# Editing a minibinder along the edge of a target sheet

The surface this binder covers is a strand edge, with neighbouring strands and loops, on an organic solvent tolerance-like N-terminal domain-containing protein from Acidobacteriota.

Target sequence: MDRVLRILMVLLAACPLHALKARPASDDIEDITGKYHFLSADDKLAILEEEGKLKGYIDVYQGEEESDVVLSYPIALGWRKKDHVEFKTGKIHQKYYRFTGAAERGSGHEQADPDYLRLVGDLEIVTVRGGGQEAVERRRVVFKSMGKSEGAEGE

Starting minibinder, 68 residues: QSVVERIFSKIKDYYLSGGDIEDLVEYLLKNDEKEEEVEVKIKKDPDYYEIYVRHKGRTYKLVISKND

The predicted pose of the binder on its target:
Amino acid sequence: MDRVLRILMVLLAACPLHALKARPASDDIEDITGKYHFLSADDKLAILEEEGKLKGYIDVYQGEEESDVVLSYPIALGWRKKDHVEFKTGKIHQKYYRFTGAAERGSGHEQADPDYLRLVGDLEIVTVRGGGQEAVERRRVVFKSMGKSEGAEGE
Amino acid sequence: QSVVERIFSKIKDYYLSGGDIEDLVEYLLKNDEKEEEVEVKIKKDPDYYEIYVRHKGRTYKLVISKND
Repeated sequence: MDRVLRILMVLLAACPLHALKARPASDDIEDITGKYHFLSADDKLAILEEEGKLKGYIDVYQGEEESDVVLSYPIALGWRKKDHVEFKTGKIHQKYYRFTGAAERGSGHEQADPDYLRLVGDLEIVTVRGGGQEAVERRRVVFKSMGKSEGAEGE
Repeated sequence: QSVVERIFSKIKDYYLSGGDIEDLVEYLLKNDEKEEEVEVKIKKDPDYYEIYVRHKGRTYKLVISKND
């Protein structure tokens, strides 16, 4: 069924000038698949979107001088409808993430550019405490998509 | 791109493909023997898996949450 998506892109290519590669800065975002900077420069949010359903993970690096430790929080439930984006992760060490917001075009002109897309909204950092109580830290965030060179470094 | 980074990426890619966490554990055990001088160990917790990769005397740790 990848053909249905390709057929839609062929219709968009009816005007084959280079302007069609960088969709004009409108609110019509078709796909938010990509890698995004998370809370720190080393942490990452990777999203795979399939028909509005979001899969992916948040990587939080906790490396010390002796060993590298990565906490990977897979998206347990996530979806996009138009610009609206929501997702919730699994839990590690009594902590998980929850996001509600919108997808926007950023300052990047092409998909390979840094900041081509942004996820703008509220991030909840949830800690489950003793006794089952949840402590919620809520932050206003902007997650910016990584450029091709940023997402491609091997080390 | 290190061998360890490729192994962790394979784990995440398997998960993104809709792989079951139990199948992920079995996948890691099978792939331990295909990587050059790499040992893979899995520890379970109610909420997550801890995957340890030992390569060239150094240990790397990936913690991946369950219920994904």

All structures and binding changes here come from computation, not experiment.

The binder's third strand pairs with the backbone of target Asp68, Val70 and Ser72. Its first helix lies over target Tyr57 and Pro74, while binder Asp47 and Tyr48 meet the target loop from Lys91 to His93. Each candidate is built on the template, the best design so far, and compared with it. Residues belong to the binder unless assigned to the target.

## Candidate 1: Lys61Arg

Problem: Is complex formation predicted to be favoured or disfavoured by Lys61Arg?

Solution: Neither, and the template stays. In the third strand, both residues form backbone hydrogen bonds with target Asp68 and Val70 and rest against target Val69. Exchanging one long, positive side chain for another changes little.

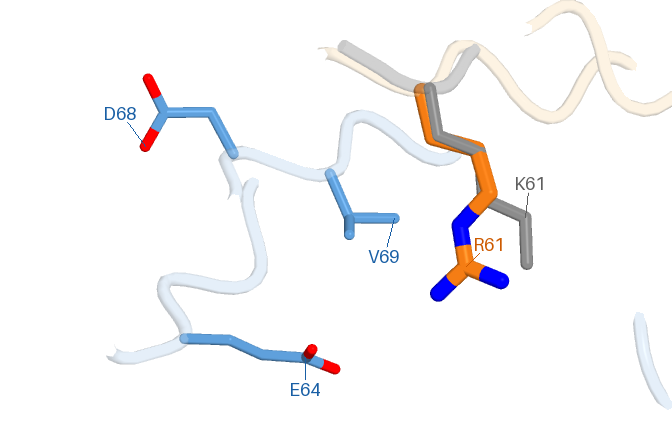
Lys61Arg, with the old side chain gray, the new one orange, and target Glu64, Asp68 and Val69 blue. Only one of the repeated predictions is pictured each time, with dashes for its possible hydrogen bonds; the discussion ignores those that don't recur across predictions.

## Candidate 2: Glu5Gln/Lys61Arg

Problem: Does Glu5Gln/Lys61Arg retain, exceed or fall short of the template's predicted binding?

Solution: It roughly retains it and is not adopted. Glu5, in the first helix, only grazes target Glu155, so glutamine has little to give up. Arg61 preserves the strand pairing, though Tyr60 loses contact with target Asp68.

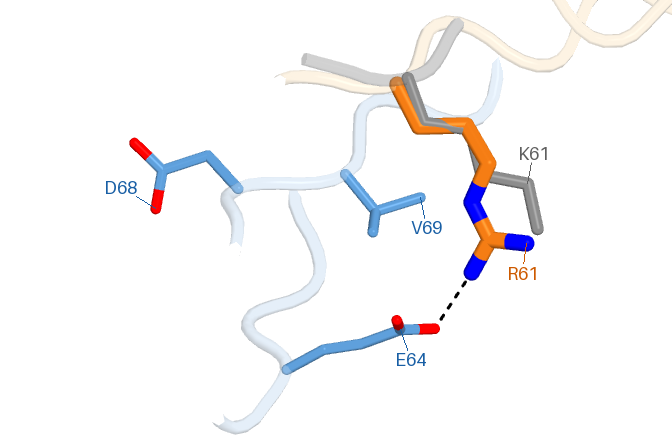
Lys61Arg beside target Glu64, Asp68 and Val69.

## Candidate 3: Ser65Ala

Problem: Would Ser65Ala tighten or loosen the modelled grip on the target?

Solution: Tighten it, and this becomes the template. Alanine keeps the third strand's backbone bond to target Ser72 and its fit against target Gly90, Lys91 and Ile92. With the partners unchanged, a plausible reason is that this partly nonpolar niche suits a methyl group better than a hydroxyl.

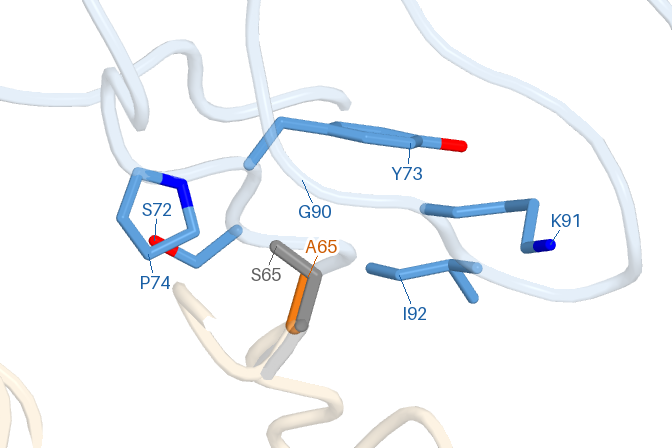
Ser65Ala among target Ser72, Gly90, Lys91 and Ile92.

## Candidate 4: Arg58Glu/Ile64Pro

Problem: Is Arg58Glu/Ile64Pro expected to harm binding?

Solution: Yes, severely, and the binder cannot be placed reliably. In the template's third strand, Arg58 brushes target Glu66 and Ile64 lies against target Ser72 and Pro74. Glutamate may be repelled and proline may distort the strand, but their effects are not separated.

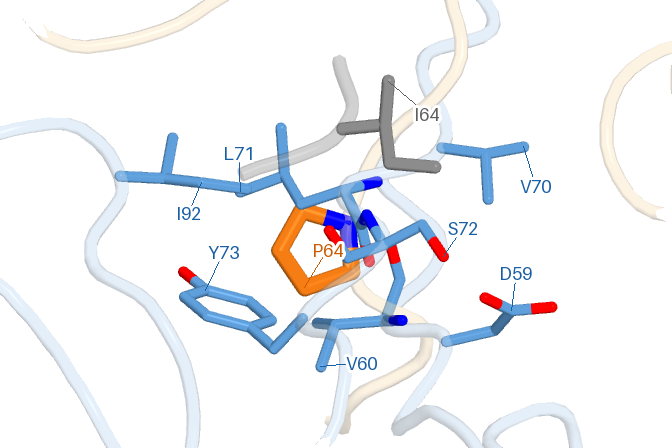
Ile64Pro, laid onto the earlier design's pose, near target Val70, Leu71 and Ser72.

## Candidate 5: Ile64Phe

Problem: Does the prediction favour or disfavour complex formation after Ile64Phe?

Solution: It strongly disfavours it. Phenylalanine still meets target Ser72 and Pro74, and Ala65 now reaches that proline too, so the contacts do not explain the drop. Perhaps the ring fits less well than isoleucine, whose branched shape suits strands.

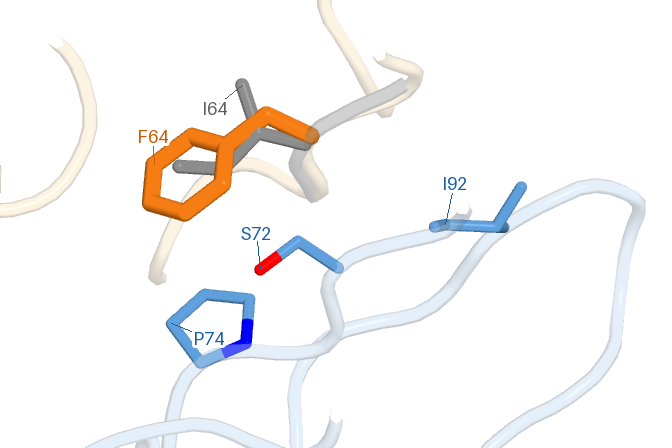
Ile64Phe with target Ser72, Pro74 and Ile92.

## Candidate 6: Leu62Gln

Problem: Does Leu62Gln match, exceed or fall short of the template's computed binding?

Solution: It falls far short. Both third-strand residues touch target Val70, but glutamine brings a polar amide to a side chain that offers no hydrogen bond, probably spoiling a hydrophobic contact.

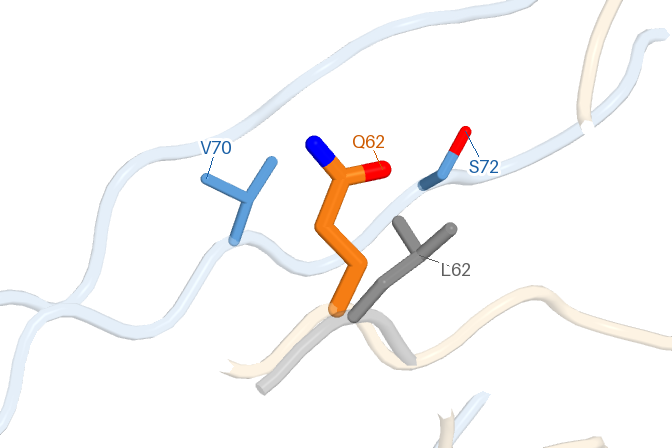
Leu62Gln next to target Val70 and Ser72.

## Candidate 7: Ala65Arg

Problem: Would Ala65Arg tighten or loosen the predicted grip?

Solution: Loosen it greatly, leaving no trustworthy bound arrangement. Alanine nestles against target Gly90, Lys91 and Ile92. Arginine is probably too long for that space and would bring positive charge near the lysine.

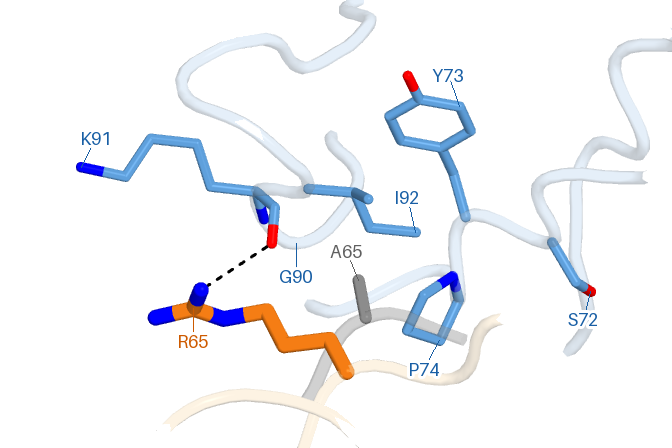
Ala65Arg with target Ser72, Gly90, Lys91 and Ile92.

## Candidate 8: Val63Pro/Ile64Val/Ala65Val

Problem: Is Val63Pro/Ile64Val/Ala65Val predicted to harm binding?

Solution: Yes, badly, and the binder's placement becomes uncertain. Val63 normally hydrogen-bonds to the backbone of target Val70 and Ser72, and proline lacks the amide hydrogen this pairing needs. The valines may also underfill position 64 and crowd position 65, so no single edit takes the blame.

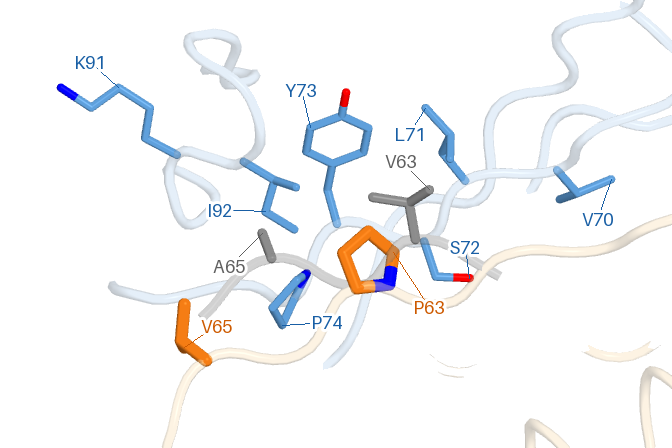
Val63Pro and Ala65Val along target Val70, Leu71, Ser72 and Ile92.

## Candidate 9: Lys61Arg/Leu62Val/Val63Phe

Problem: Is complex formation favoured or disfavoured by Lys61Arg/Leu62Val/Val63Phe?

Solution: Disfavoured, by prediction. The backbone pairing survives, and Phe63 reaches target Val69 and His93 as well as target Leu71 and Ile92. However, Arg61 leaves target Val69, Val62 only skims target Val70, and Ile64 loses target Ser72 and Pro74. The ring's added reach apparently cannot offset poorer packing along the strand.

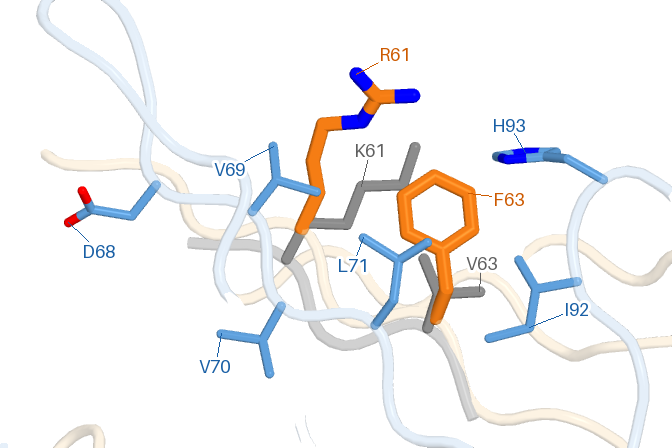
Val63Phe and Lys61Arg near target Asp68, Val69, Leu71, Ile92 and His93.

## Candidate 10: Asp47Leu/Ile64Val

Problem: Does Asp47Leu/Ile64Val retain, exceed or fall short of the template's modelled binding?

Solution: It falls short. Leucine at loop position 47 cannot form aspartate's salt bridge to target Lys91, and the shorter Val64 hardly reaches target Ser72 and Pro74. Either loss could outweigh a new contact between Asn67 and target Ala76.

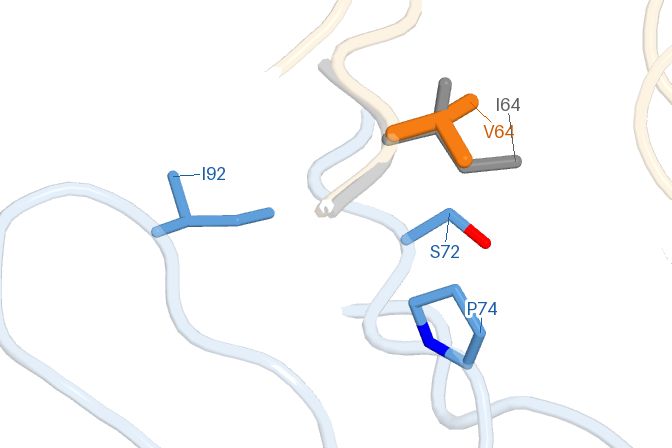
Ile64Val beside target Ser72, Pro74 and Ile92.

## Candidate 11: Asp47Asn/Ile64Val

Problem: Would Asp47Asn/Ile64Val tighten or loosen the computed grip?

Solution: Loosen it. Asparagine keeps aspartate's size but loses the charge pairing with target Lys91, while Val64 holds target Pro74 without target Ser72. As in the previous candidate, the two losses cannot be told apart.

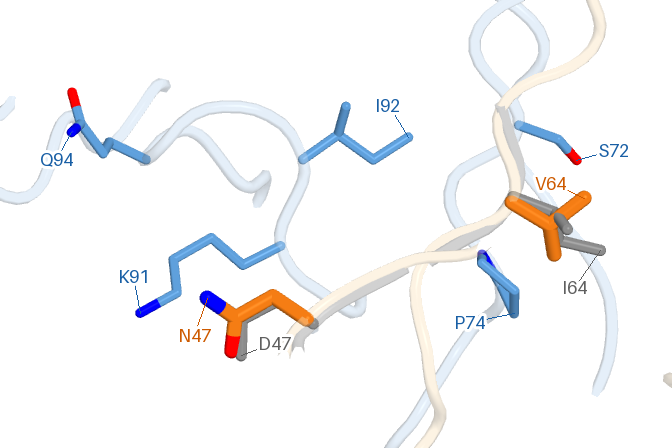
Ile64Val and Asp47Asn with target Ser72, Pro74, Lys91 and Gln94.

## Candidate 12: Leu16Ala/Glu50Met

Problem: Is Leu16Ala/Glu50Met expected to be harmful to binding?

Solution: Yes, very. In the first helix, Ala16 still meets target Gly56 and Tyr57, with less nonpolar surface. In the second strand, Met50 loses glutamate's faint contact with target His93. Lys12 and Asp13 gain contacts with target Ser72 and Tyr57 respectively, but Asp47 loses its salt bridge and Ile64 parts from target Ser72. Either edit could be responsible.

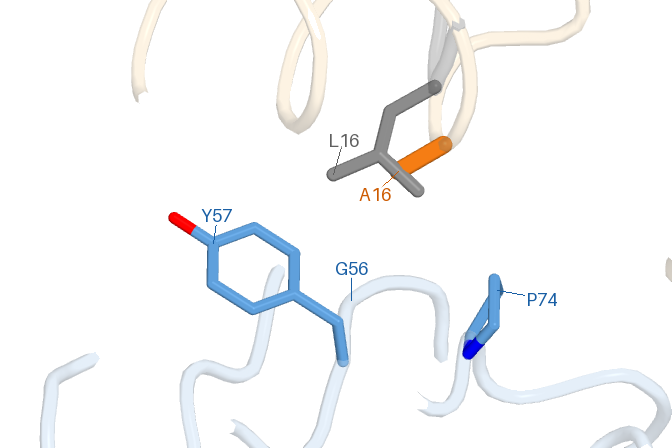
Leu16Ala near target Gly56, Tyr57 and Pro74.

## Candidate 13: Glu50Met

Problem: Is predicted complex formation favoured or disfavoured by Glu50Met alone?

Solution: Strongly disfavoured, so this edit could account for the previous result without Leu16Ala. Again Asp47 loses its bridge to target Lys91, and Ile64 leaves target Ser72. Glutamate's light touch on target His93 hardly explains so large an effect; it may support the interface indirectly.

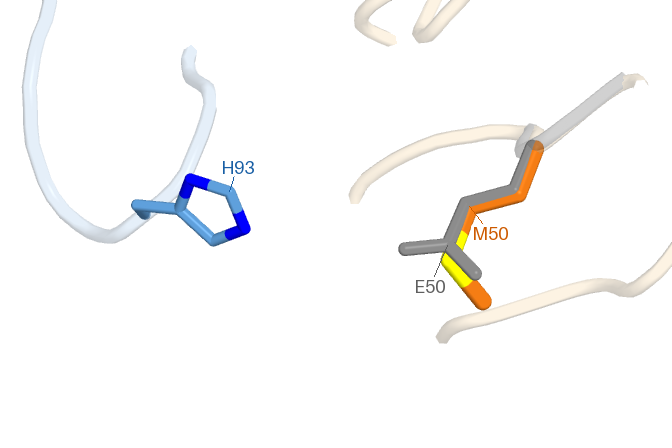
Glu50Met near target His93.

## Candidate 14: Ser9Glu/Leu16Ile

Problem: Does Ser9Glu/Leu16Ile retain, exceed or fall short of the template's predicted binding?

Solution: It exceeds it, and both first-helix edits join Ser65Ala in the template. Ser9 has no stable partner, whereas Glu9 just reaches target Lys35. Ile16 keeps leucine's contacts with target Gly56 and Tyr57. Charge attraction or a better helix fit could explain the gain, which comes even though Asp47 loses its salt bridge.

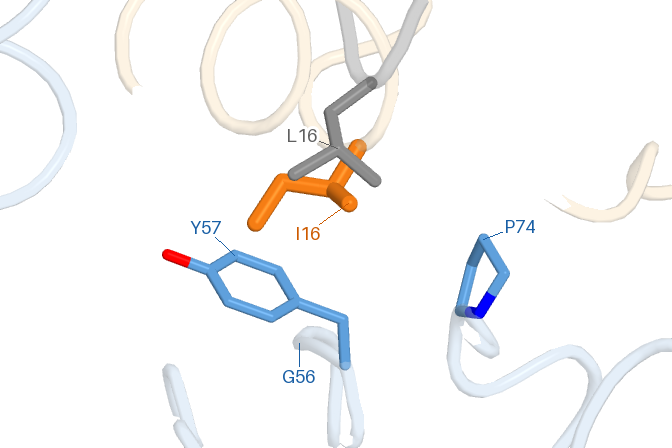
Leu16Ile beside target Gly56, Tyr57 and Pro74.

## Candidate 15: Gln1His/Leu62Val

Problem: Would Gln1His/Leu62Val tighten or loosen the modelled hold on the target?

Solution: Loosen it. At the binder's tip, His1 rests on target Glu155, where glutamine only grazes target Glu153. Val62 still touches target Val70, but Tyr48 loses target Ile92 and Ile64 loses target Ser72. Shortening residue 62 may unsettle the strand, as it may in candidate 9, though neither candidate isolates it.

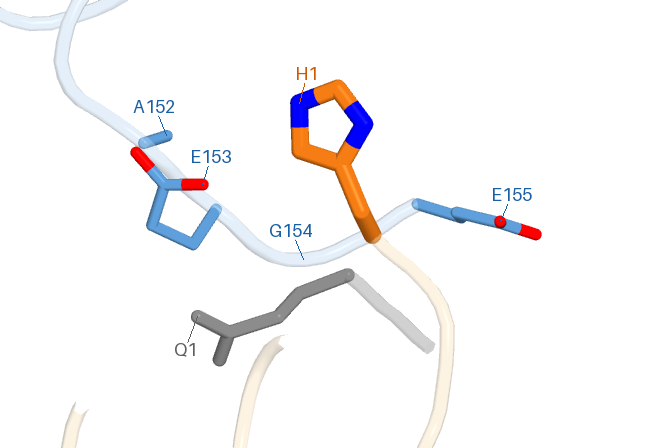
Gln1His beside target Glu153, Gly154 and Glu155.

## Candidate 16: Lys12Asp/Ile16His/Asn67Ile

Problem: Is Lys12Asp/Ile16His/Asn67Ile predicted to harm binding?

Solution: Yes, greatly. Lys12, in the first helix, forms a salt bridge with target Asp59; aspartate puts a like charge there, a probable penalty despite its hydrogen bond to target Ser72. His16 trades target Gly56 for target Pro74, which Ala65 and loop residue Ile67 also meet, while Tyr15 and Ile64 lose it. That rearrangement may contribute too.

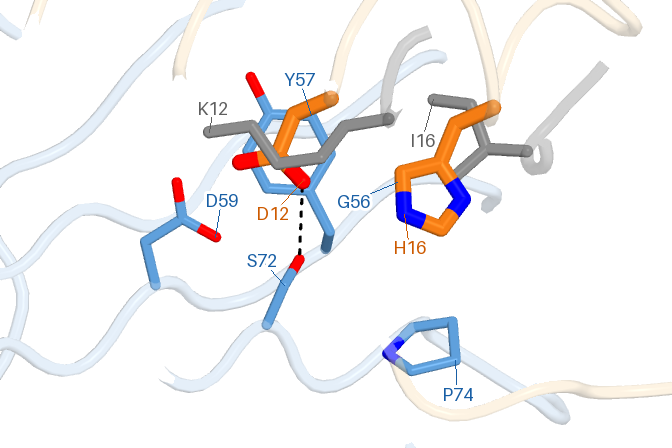
Ile16His and Lys12Asp with target Tyr57, Asp59, Ser72 and Pro74.

## Candidate 17: Lys12Tyr/Ile16Leu/Leu62Arg

Problem: Is computed complex formation favoured or disfavoured by Lys12Tyr/Ile16Leu/Leu62Arg?

Solution: Heavily disfavoured. Tyr12 replaces the salt bridge to target Asp59 with a hydrogen bond, and Arg62 sets a charged side chain against nonpolar target Val70. Both are plausible costs. Leu16 restores the starting residue and still touches target Gly56 and Tyr57.

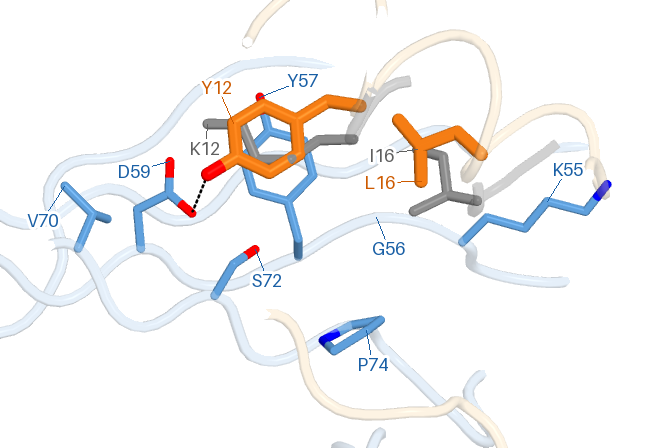
Lys12Tyr and Ile16Leu near target Gly56, Tyr57, Asp59 and Ser72.

## Candidate 18: Tyr48Phe

Problem: Does Tyr48Phe retain, exceed or fall short of the template's expected binding?

Solution: It roughly retains it, and tyrosine stays. This second-strand ring still lies against target Ile92 and His93 but loses its hydrogen bond to the histidine, suggesting that the ring matters more than the hydroxyl.

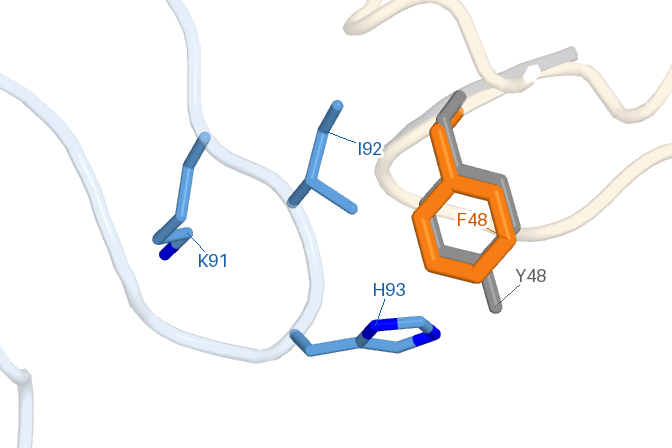
Tyr48Phe beside target Lys91, Ile92 and His93.

## Candidate 19: Glu22Asp/Lys61Leu/Asn67Leu

Problem: Would Glu22Asp/Lys61Leu/Asn67Leu tighten or loosen the predicted grip?

Solution: Tighten it, and all three edits are kept. Leu67 settles onto target Pro74 and Ala76, which asparagine only brushes. Leu61 preserves the backbone pairing and gives target Val69 a nonpolar neighbour, while position 22, in the second helix, has no lasting target contact before or after. Phe8 gains target Val70, and Asp47 regains its bridge to target Lys91. Better hydrophobic packing is a reasonable inference, though no edit is tested alone.

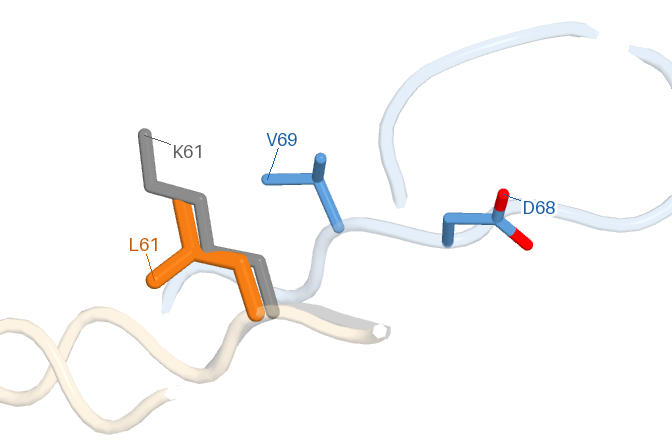
Lys61Leu next to target Asp68 and Val69.

## The resulting design

Candidate 19 is the overall best. It carries Ser9Glu/Leu16Ile/Glu22Asp/Lys61Leu/Ser65Ala/Asn67Leu and is predicted to bind far better than the start, with a confidently modelled interface.

Final sequence: QSVVERIFEKIKDYYISGGDIDDLVEYLLKNDEKEEEVEVKIKKDPDYYEIYVRHKGRTYLLVIAKLD

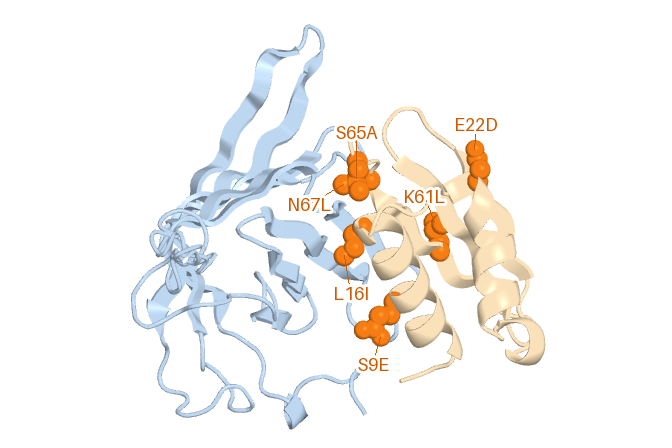
The whole final complex, with the target pale blue, the binder pale orange and side chains that differ from the start as orange spheres.

## What this target wants from a binder

The predictions favour a regular strand whose residues 61, 63 and 65 pair with the backbone of target Asp68, Val70 and Ser72. Single edits support leucine over glutamine at 62, isoleucine over phenylalanine at 64, and a small alanine at 65. Valine at 63 covers target Leu71 and Ile92, and leucines at 61 and 67 extend the nonpolar surface, although their support comes from a combined change.

Around that strand, the favoured design sets Phe8 on target Val70, Tyr15 on target Pro74, Ile16 on target Tyr57, and an aromatic ring at 48 against target Ile92 and His93. Its charges complement the target's: Glu9 pairs with target Lys35, Lys12 with target Asp59, Asp47 with target Lys91, and Arg58 with target Glu66 and Asp68.

The predictions most directly discourage a polar side chain at 62, bulk at 64 or 65, and methionine in place of Glu50, however peripheral that glutamate looks. Combined edits also caution against proline in the pairing strand, shortening 62 or 64 to valine, and removing the charge at 12 or 47.